Side-chain swaps in a minibinder against the ribonuclease VapC

The site on VapC, a ribonuclease from unclassified Chloroflexota, posed a mixed chemical problem. Nonpolar side chains lay beside acidic residues and exposed backbone, so a binder had to cover greasy surface without stranding polar groups away from water. All structures and binding outcomes described here were computed, not measured.

The target sequence was: MTSYFLDTSALVKHYRSEAGSKRVDAIFADAQSKIIISGLAIVEIASAFQRLKNQGDIDDAVLNHALDRFTADATGRLAVVSVDDESLHTARGLVLKHNLRTLDALQLTSAVKSKAQSPVFVAADDNLLAAAKAEGLVTLNPLEQSPTPPEAAPDSPPQ

The starting binder, with 65 residues and two helices, was: SELERAFRRLARRMRRLVELVREAAENGLEKDPDMQKQIASAFRVYKKADATFERVKREARERAQ

This is the structural model for those sequences.
Amino acid sequence: MTSYFLDTSALVKHYRSEAGSKRVDAIFADAQSKIIISGLAIVEIASAFQRLKNQGDIDDAVLNHALDRFTADATGRLAVVSVDDESLHTARGLVLKHNLRTLDALQLTSAVKSKAQSPVFVAADDNLLAAAKAEGLVTLNPLEQSPTPPEAAPDSPPQ
Amino acid sequence: SELERAFRRLARRMRRLVELVREAAENGLEKDPDMQKQIASAFRVYKKADATFERVKREARERAQ
């Protein structure tokens, strides 16, 4: 079983076909994957689709369909990490340590809170990936060109 | 459904919190007392909605077992 933490920049790729979607879709297609998101992603994914609609790239029907699919996943398969008082404390430290925007620090905080599951941190933002790596997380950028499919490394030993 | 309604409430409360955090960052108001008060209030309301969603989601999973 491989655990993945998906930042919103990666998460949106499952609900809209774009660069990097193939790698994110492969994570969702693997029944052995544990997929973790921050509670912050609930709003960030809605904001991302609203921007696409405002730009004329999608219409209301496409936006609503994507959000319905996300809602089904968030109420079912996805593990949603709460943003609590501890999260705010940790995020402040990460802002100062890595010069992160507050919302990015909250995303990284949620992944750090899940560190006992050894998640691969998945994001399409180089600065955020660098901070995650510095915090000791394995990282994956779904936009990176690879001559091979996503790593098919053996699952972690059972716990 | 109860689960979907709890999720939608959670989404609304988180949206308000995120809007305030973004506004503070964009306008340099992170230390402004009125902004801090608004963020604290939005965070308390979010935490209540989050606790409800987690409870309802747990109960729905238990019923499906």

Each trial was built on, and compared with, the best design so far, called the reference. Swaps always refer to binder residues.

Trial 1 made K57M in the second helix. The lysine had rested on target T75 and hydrogen-bonded to the backbone of target A74 and L78. The K57M form was predicted to grip the target less tightly and was dropped. It could not be placed reliably, plausibly because methionine has no amine to donate those bonds.

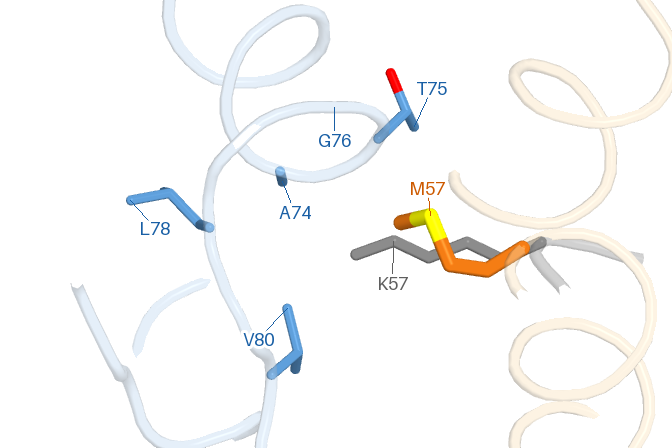
K57M near target A74, T75 and L78, with the old side chain gray, the new one orange and target residues blue. Only one of the repeated predictions is pictured each time, with dashes for its possible hydrogen bonds; the text follows the consensus of the predictions, so the two can differ.

Trial 2 combined M14A, R22Q and F43M. M14 had touched target G39, L40, V43 and V83, R22 had met target L103, and F43 had covered target V83, D84, D85 and L88. The variant was expected to bind about as well as the reference, which stayed. Q22 and M43 kept the old partners, while A14 made only glancing contact and binder V18 gained target L40. Losses and gains may have cancelled.

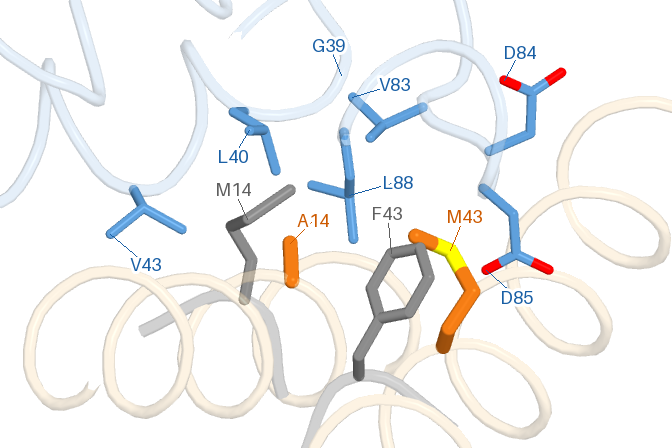
F43M and M14A with target G39, L40, V43, V83 and L88.

Trial 3 made A11L in the first helix, where alanine had grazed target I42 and V43. For predicted binding, the swap was detrimental, and it was discarded. No dependable complex emerged, perhaps because the gap was too narrow for leucine.

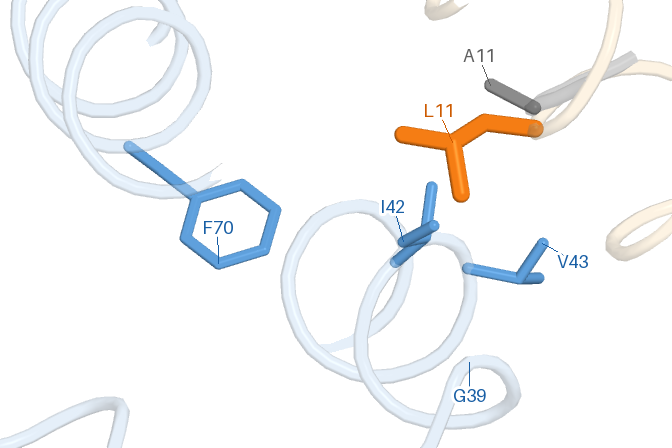
A11L laid onto the earlier pose, beside target I42, V43 and F70.

Trial 4 combined V18P, V21E and D50S. V18 had lain against target V43 and L103, V21 had touched target T102, and D50 had hydrogen-bonded to target S82. This form was modelled as gripping less tightly and was set aside. Its placement was uncertain. Proline may have distorted the helix, though its effect was not separated from the others.

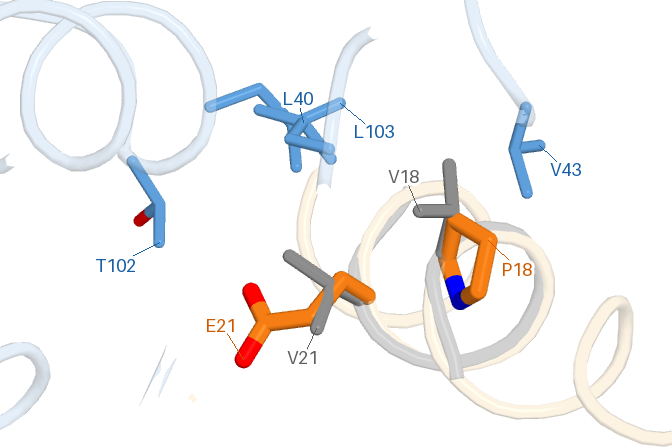
V18P and V21E laid onto the earlier pose, near target V43, T102 and L103.

Trial 5 paired R15A with V45N. R15 had leaned on target V43, whereas V45 had no lasting target contact. The variant was predicted to bind more avidly and became the reference. A15 still touched target V43, and N45 found no steady partner, so the contacts did not explain the gain or assign it to either swap.

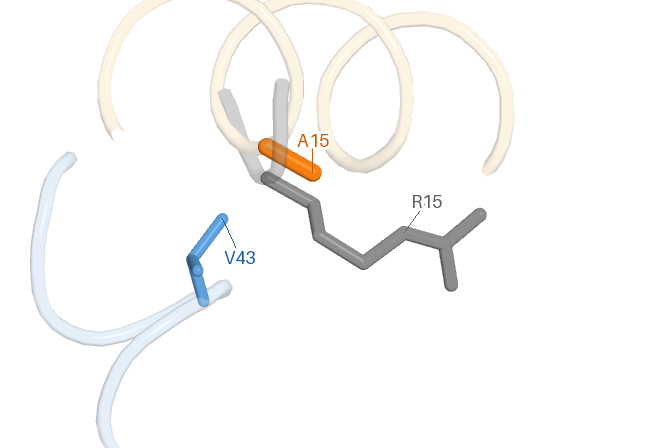
R15A beside target V43.

Trial 6 made K47L, replacing a lysine that had formed a salt bridge with target D85. The swap was strongly detrimental to computed binding and was rejected. The binder had no clear position, probably because leucine offered nothing to the target's carboxylate.

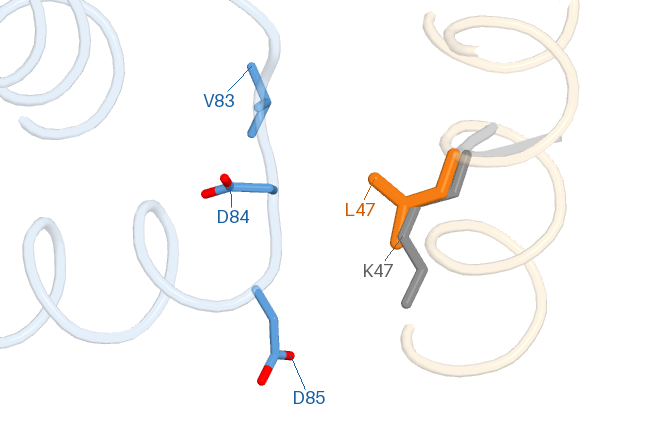
K47L beside target V83, D84 and D85.

Trial 7 combined M14A, V21I and F43M. M14 had covered target G39, L40, V43 and V83, V21 by then only brushed target T102, and F43 lay over target V83 through D85 and L88. This form was predicted to grip far more tightly, and all three swaps were carried forward. I21 reached target L88 and L106, M43 kept most of phenylalanine's partners, A14 made only light contact, and binder V18 again gained target L40. The new contact with the leucines was an attractive explanation, but trial 2 had differed in other ways too, so V21I was not isolated.

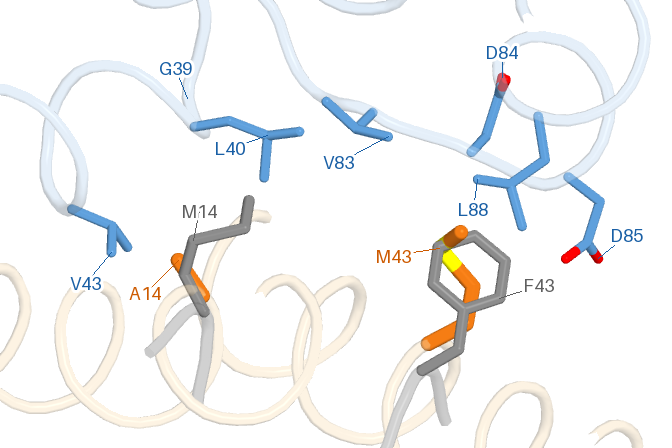
F43M and M14A among target G39, L40, V43, V83 and L88.

Trial 8 paired V18W with K47L. V18 had nestled among target L40, V43 and L103, while K47 had touched target D84 and paired with its neighbour D85. The variant was expected to bind far less avidly, so the reference stood. Its contacts could not be trusted. Tryptophan may have been too bulky, but K47L had already been costly alone.

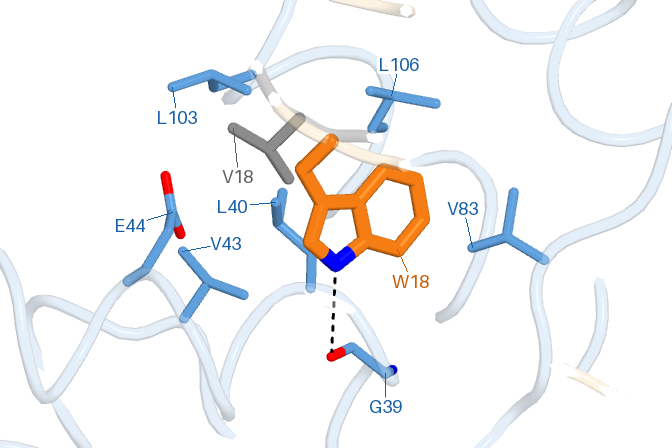
V18W among target L40, V43, L103 and L106.

Trial 9 made F53D, where the ring had rested on target T75. For modelled binding, the swap was severely detrimental and was not kept. No reliable arrangement was found. Aspartate presumably removed nonpolar cover and put a charge where it was expensive to bury.

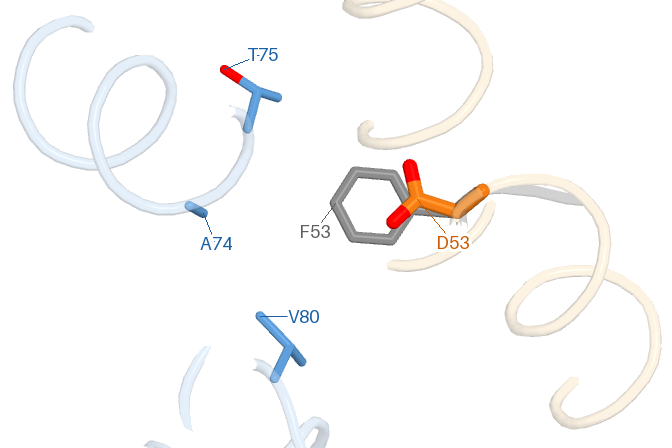
F53D laid onto the earlier pose, near target A74, T75 and V80.

Trial 10 paired L10Q with A15S, at positions that had touched target I42 and V43, respectively. This form was predicted to grip far less tightly and was dropped. It lacked a well-defined placement. Both swaps put polar groups opposite hydrocarbon side chains, which probably could not repay the loss of water.

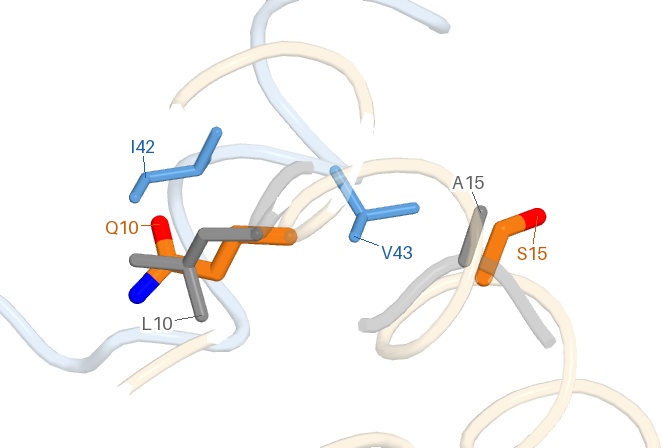
A15S and L10Q opposite target I42 and V43.

Trial 11 combined A11L, I21V and M43Y. A11 had skimmed target I42 and V43, I21 had met target L88 and L106, and M43 had covered target V83, D84 and L88. The variant was expected to bind far less avidly than the reference and was discarded. No convincing complex formed. A11L had hurt alone, and a shorter valine or more rigid tyrosine may have added to the cost.

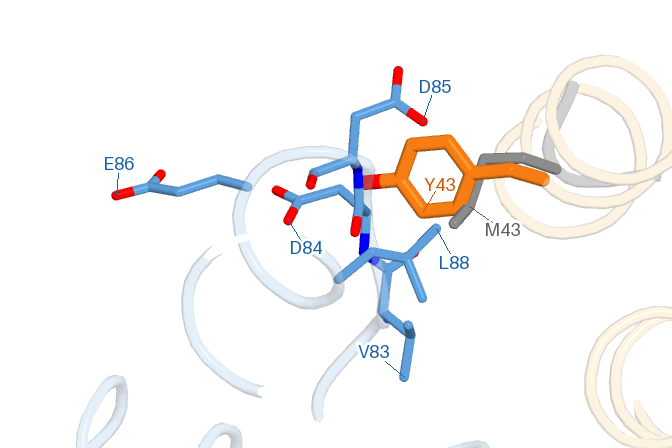
M43Y laid onto the earlier pose, near target V83, D84, D85 and L88.

Trial 12 paired L3F with A14D. L3 had touched target T75, and A14 had just reached target G39 and V43. The pair was strongly detrimental to predicted binding and was rejected. The new contacts were unresolved. Burying aspartate against nonpolar surface seemed a likely cause, although L3F could not be cleared.

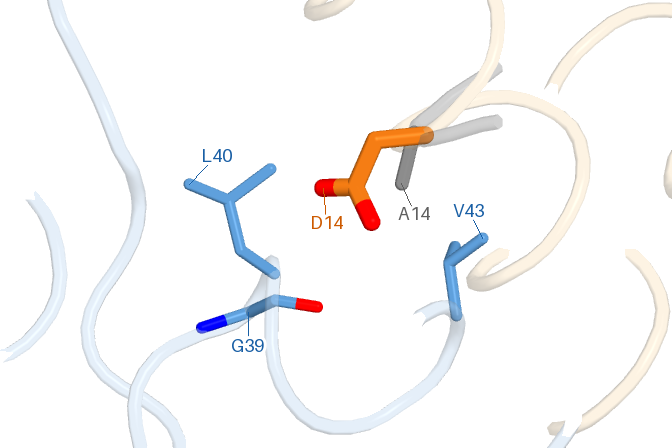
A14D beside target G39, L40 and V43.

Trial 13 combined L10V, I21V and R22L. L10 had contacted target I42, I21 target L88 and L106, and R22 target L103. This form was computed to grip less tightly, leaving the reference in place. V10 lost steady contact, V21 kept only target L88, and L22 touched target T102 and L103. Binder A15, D50 and K57 also lost their packing against target V43, S82 and G76, respectively. The shorter side chains probably gave up more than L22 recovered.

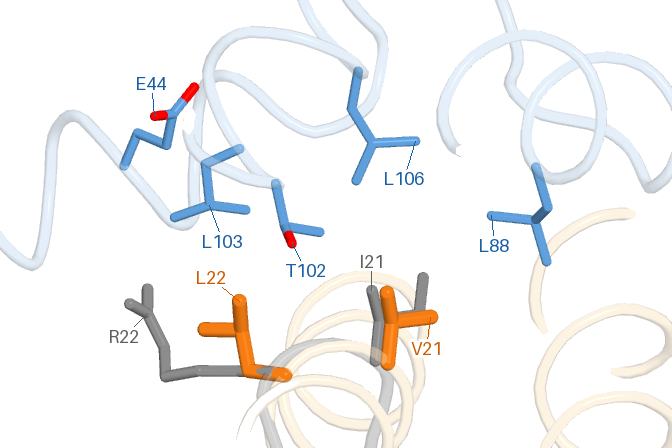
I21V and R22L near target L88, T102, L103 and L106.

Trial 14 paired L3H with F53M, replacing residues that had both pressed against target T75. The variant was predicted to bind far less avidly and was set aside. Its position was unclear. Either swap could have loosened the nonpolar cover around that threonine.

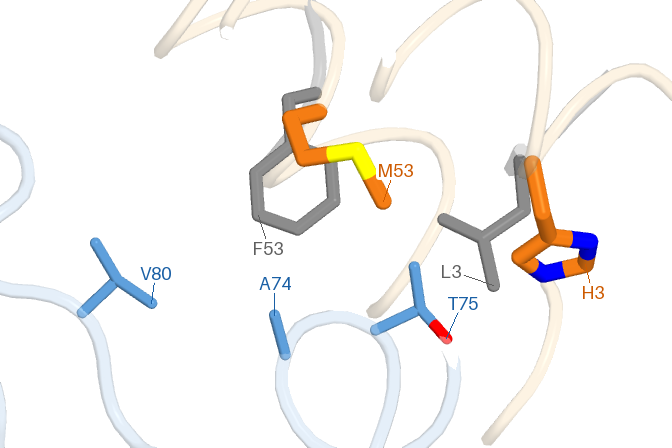
F53M and L3H around target A74, T75 and V80.

Trial 15 combined F7E, R22M and R61G. F7 had sat among target I42, F70, T71, A74 and T75, R22 had touched target L103, and R61 had grazed target G76. For computed binding, the set was severely detrimental and was dropped. No trustworthy fit emerged. Replacing a well-surrounded ring with a charge was the likeliest cause, though glycine may also have weakened the second helix.

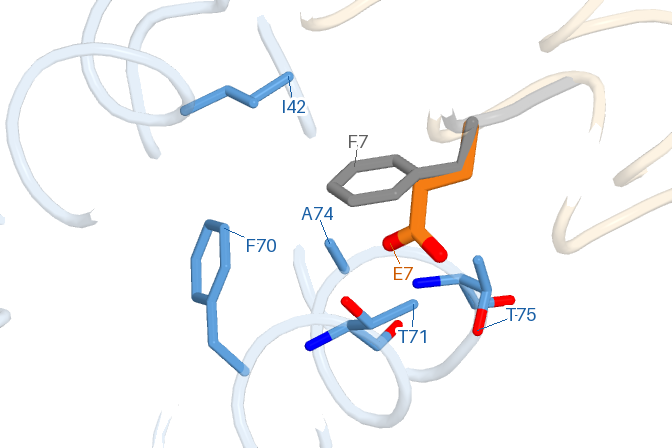
F7E laid onto the earlier pose, among target I42, F70, T71, A74 and T75.

Trial 16 paired A11L with L17K. A11 had lightly touched target I42 and V43, as L17 had target L40. This form was expected to grip far less tightly and was not retained. Like every variant carrying L11, it could not be positioned reliably. That again suggested crowding, possibly compounded by a charge near target L40.

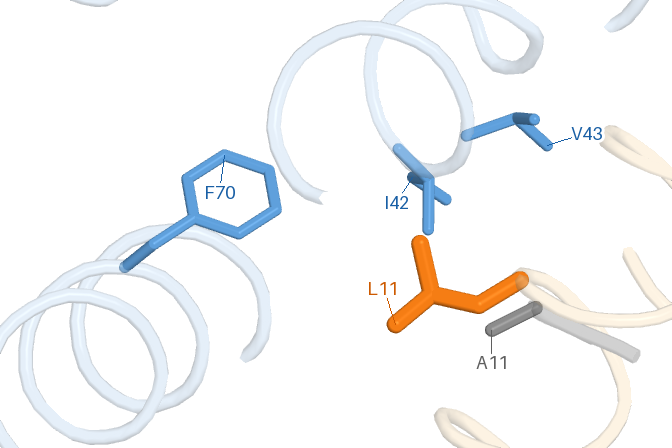
A11L laid onto the earlier pose, near target I42, V43 and F70.

Trial 17 made E54Q, where glutamate had only brushed V80 in a target strand. The variant was predicted to bind far more avidly and became the reference. Q54 hydrogen-bonded to the backbone of target V80, and binder F53 gained contact with the same valine. An amide can donate a hydrogen bond to a backbone carbonyl, as a carboxylate cannot, which probably explained the gain from so small a change in shape.

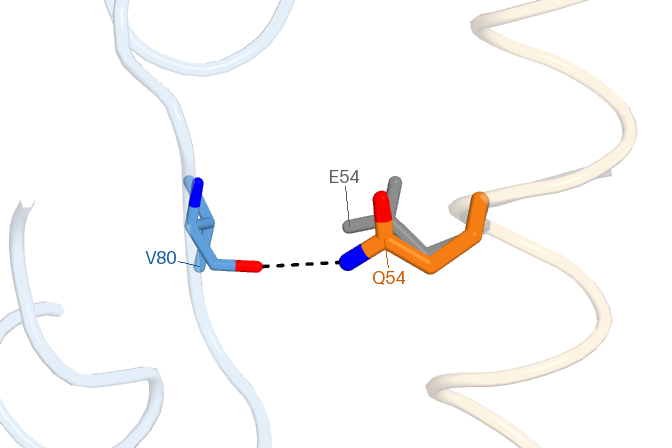
E54Q beside target V80.

Trial 18 made I21M, where isoleucine had spanned target L88 and L106. For predicted binding, the swap was detrimental, and it was rejected. M21 kept only target L106, and binder M43 lost contact with target D85. Branched isoleucine apparently fitted both leucines better than flexible methionine did.

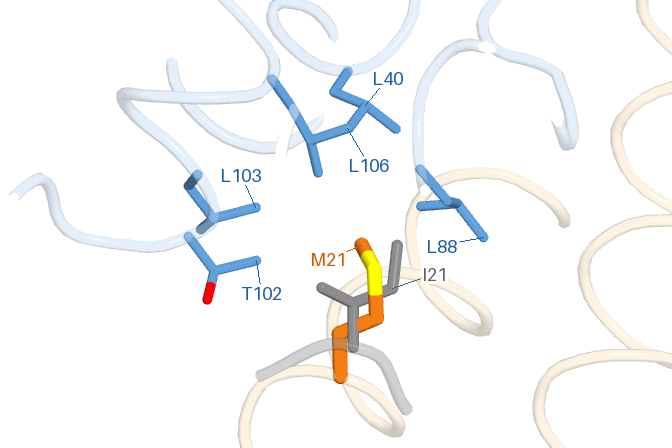
I21M near target L88, T102, L103 and L106.

The best design overall came from trial 17 and carried M14A, R15A, V21I, F43M, V45N and E54Q. It was predicted to bind far better than the start, with a confidently modelled interface. Its sequence was: SELERAFRRLARRAARLVELIREAAENGLEKDPDMQKQIASAMRNYKKADATFQRVKREARERAQ

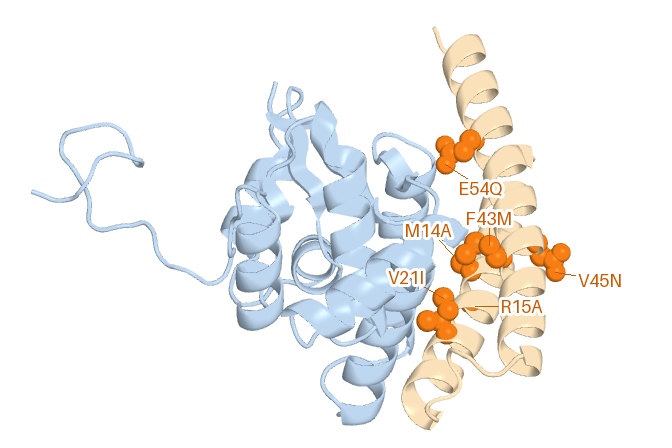
The whole final complex, with the target pale blue, the binder pale orange and side chains that differ from the start as orange spheres.

Taken together, the predictions favored a closely sized nonpolar face on the binder's first helix: L3 on target T75, aromatic F7 and L10 around target I42, A15 and V18 on target V43, and I21 across target L88 and L106. Small alanine suited binder position 11 and was accommodated at 14. Much of this evidence came from grouped swaps, so individual preferences remained tentative.

On the second helix, the favored design placed M43 and Y46 over target V83 and F53 over target T75 and V80, while the donors Q54 and K57 bonded to exposed target backbone. Lysine was preferred to leucine at binder position 47, although its salt bridge was not among the final contacts. The predictions argued against adding bulk at position 11, putting charged or polar groups on the nonpolar patches, and trading lysines that served polar partners for greasy side chains.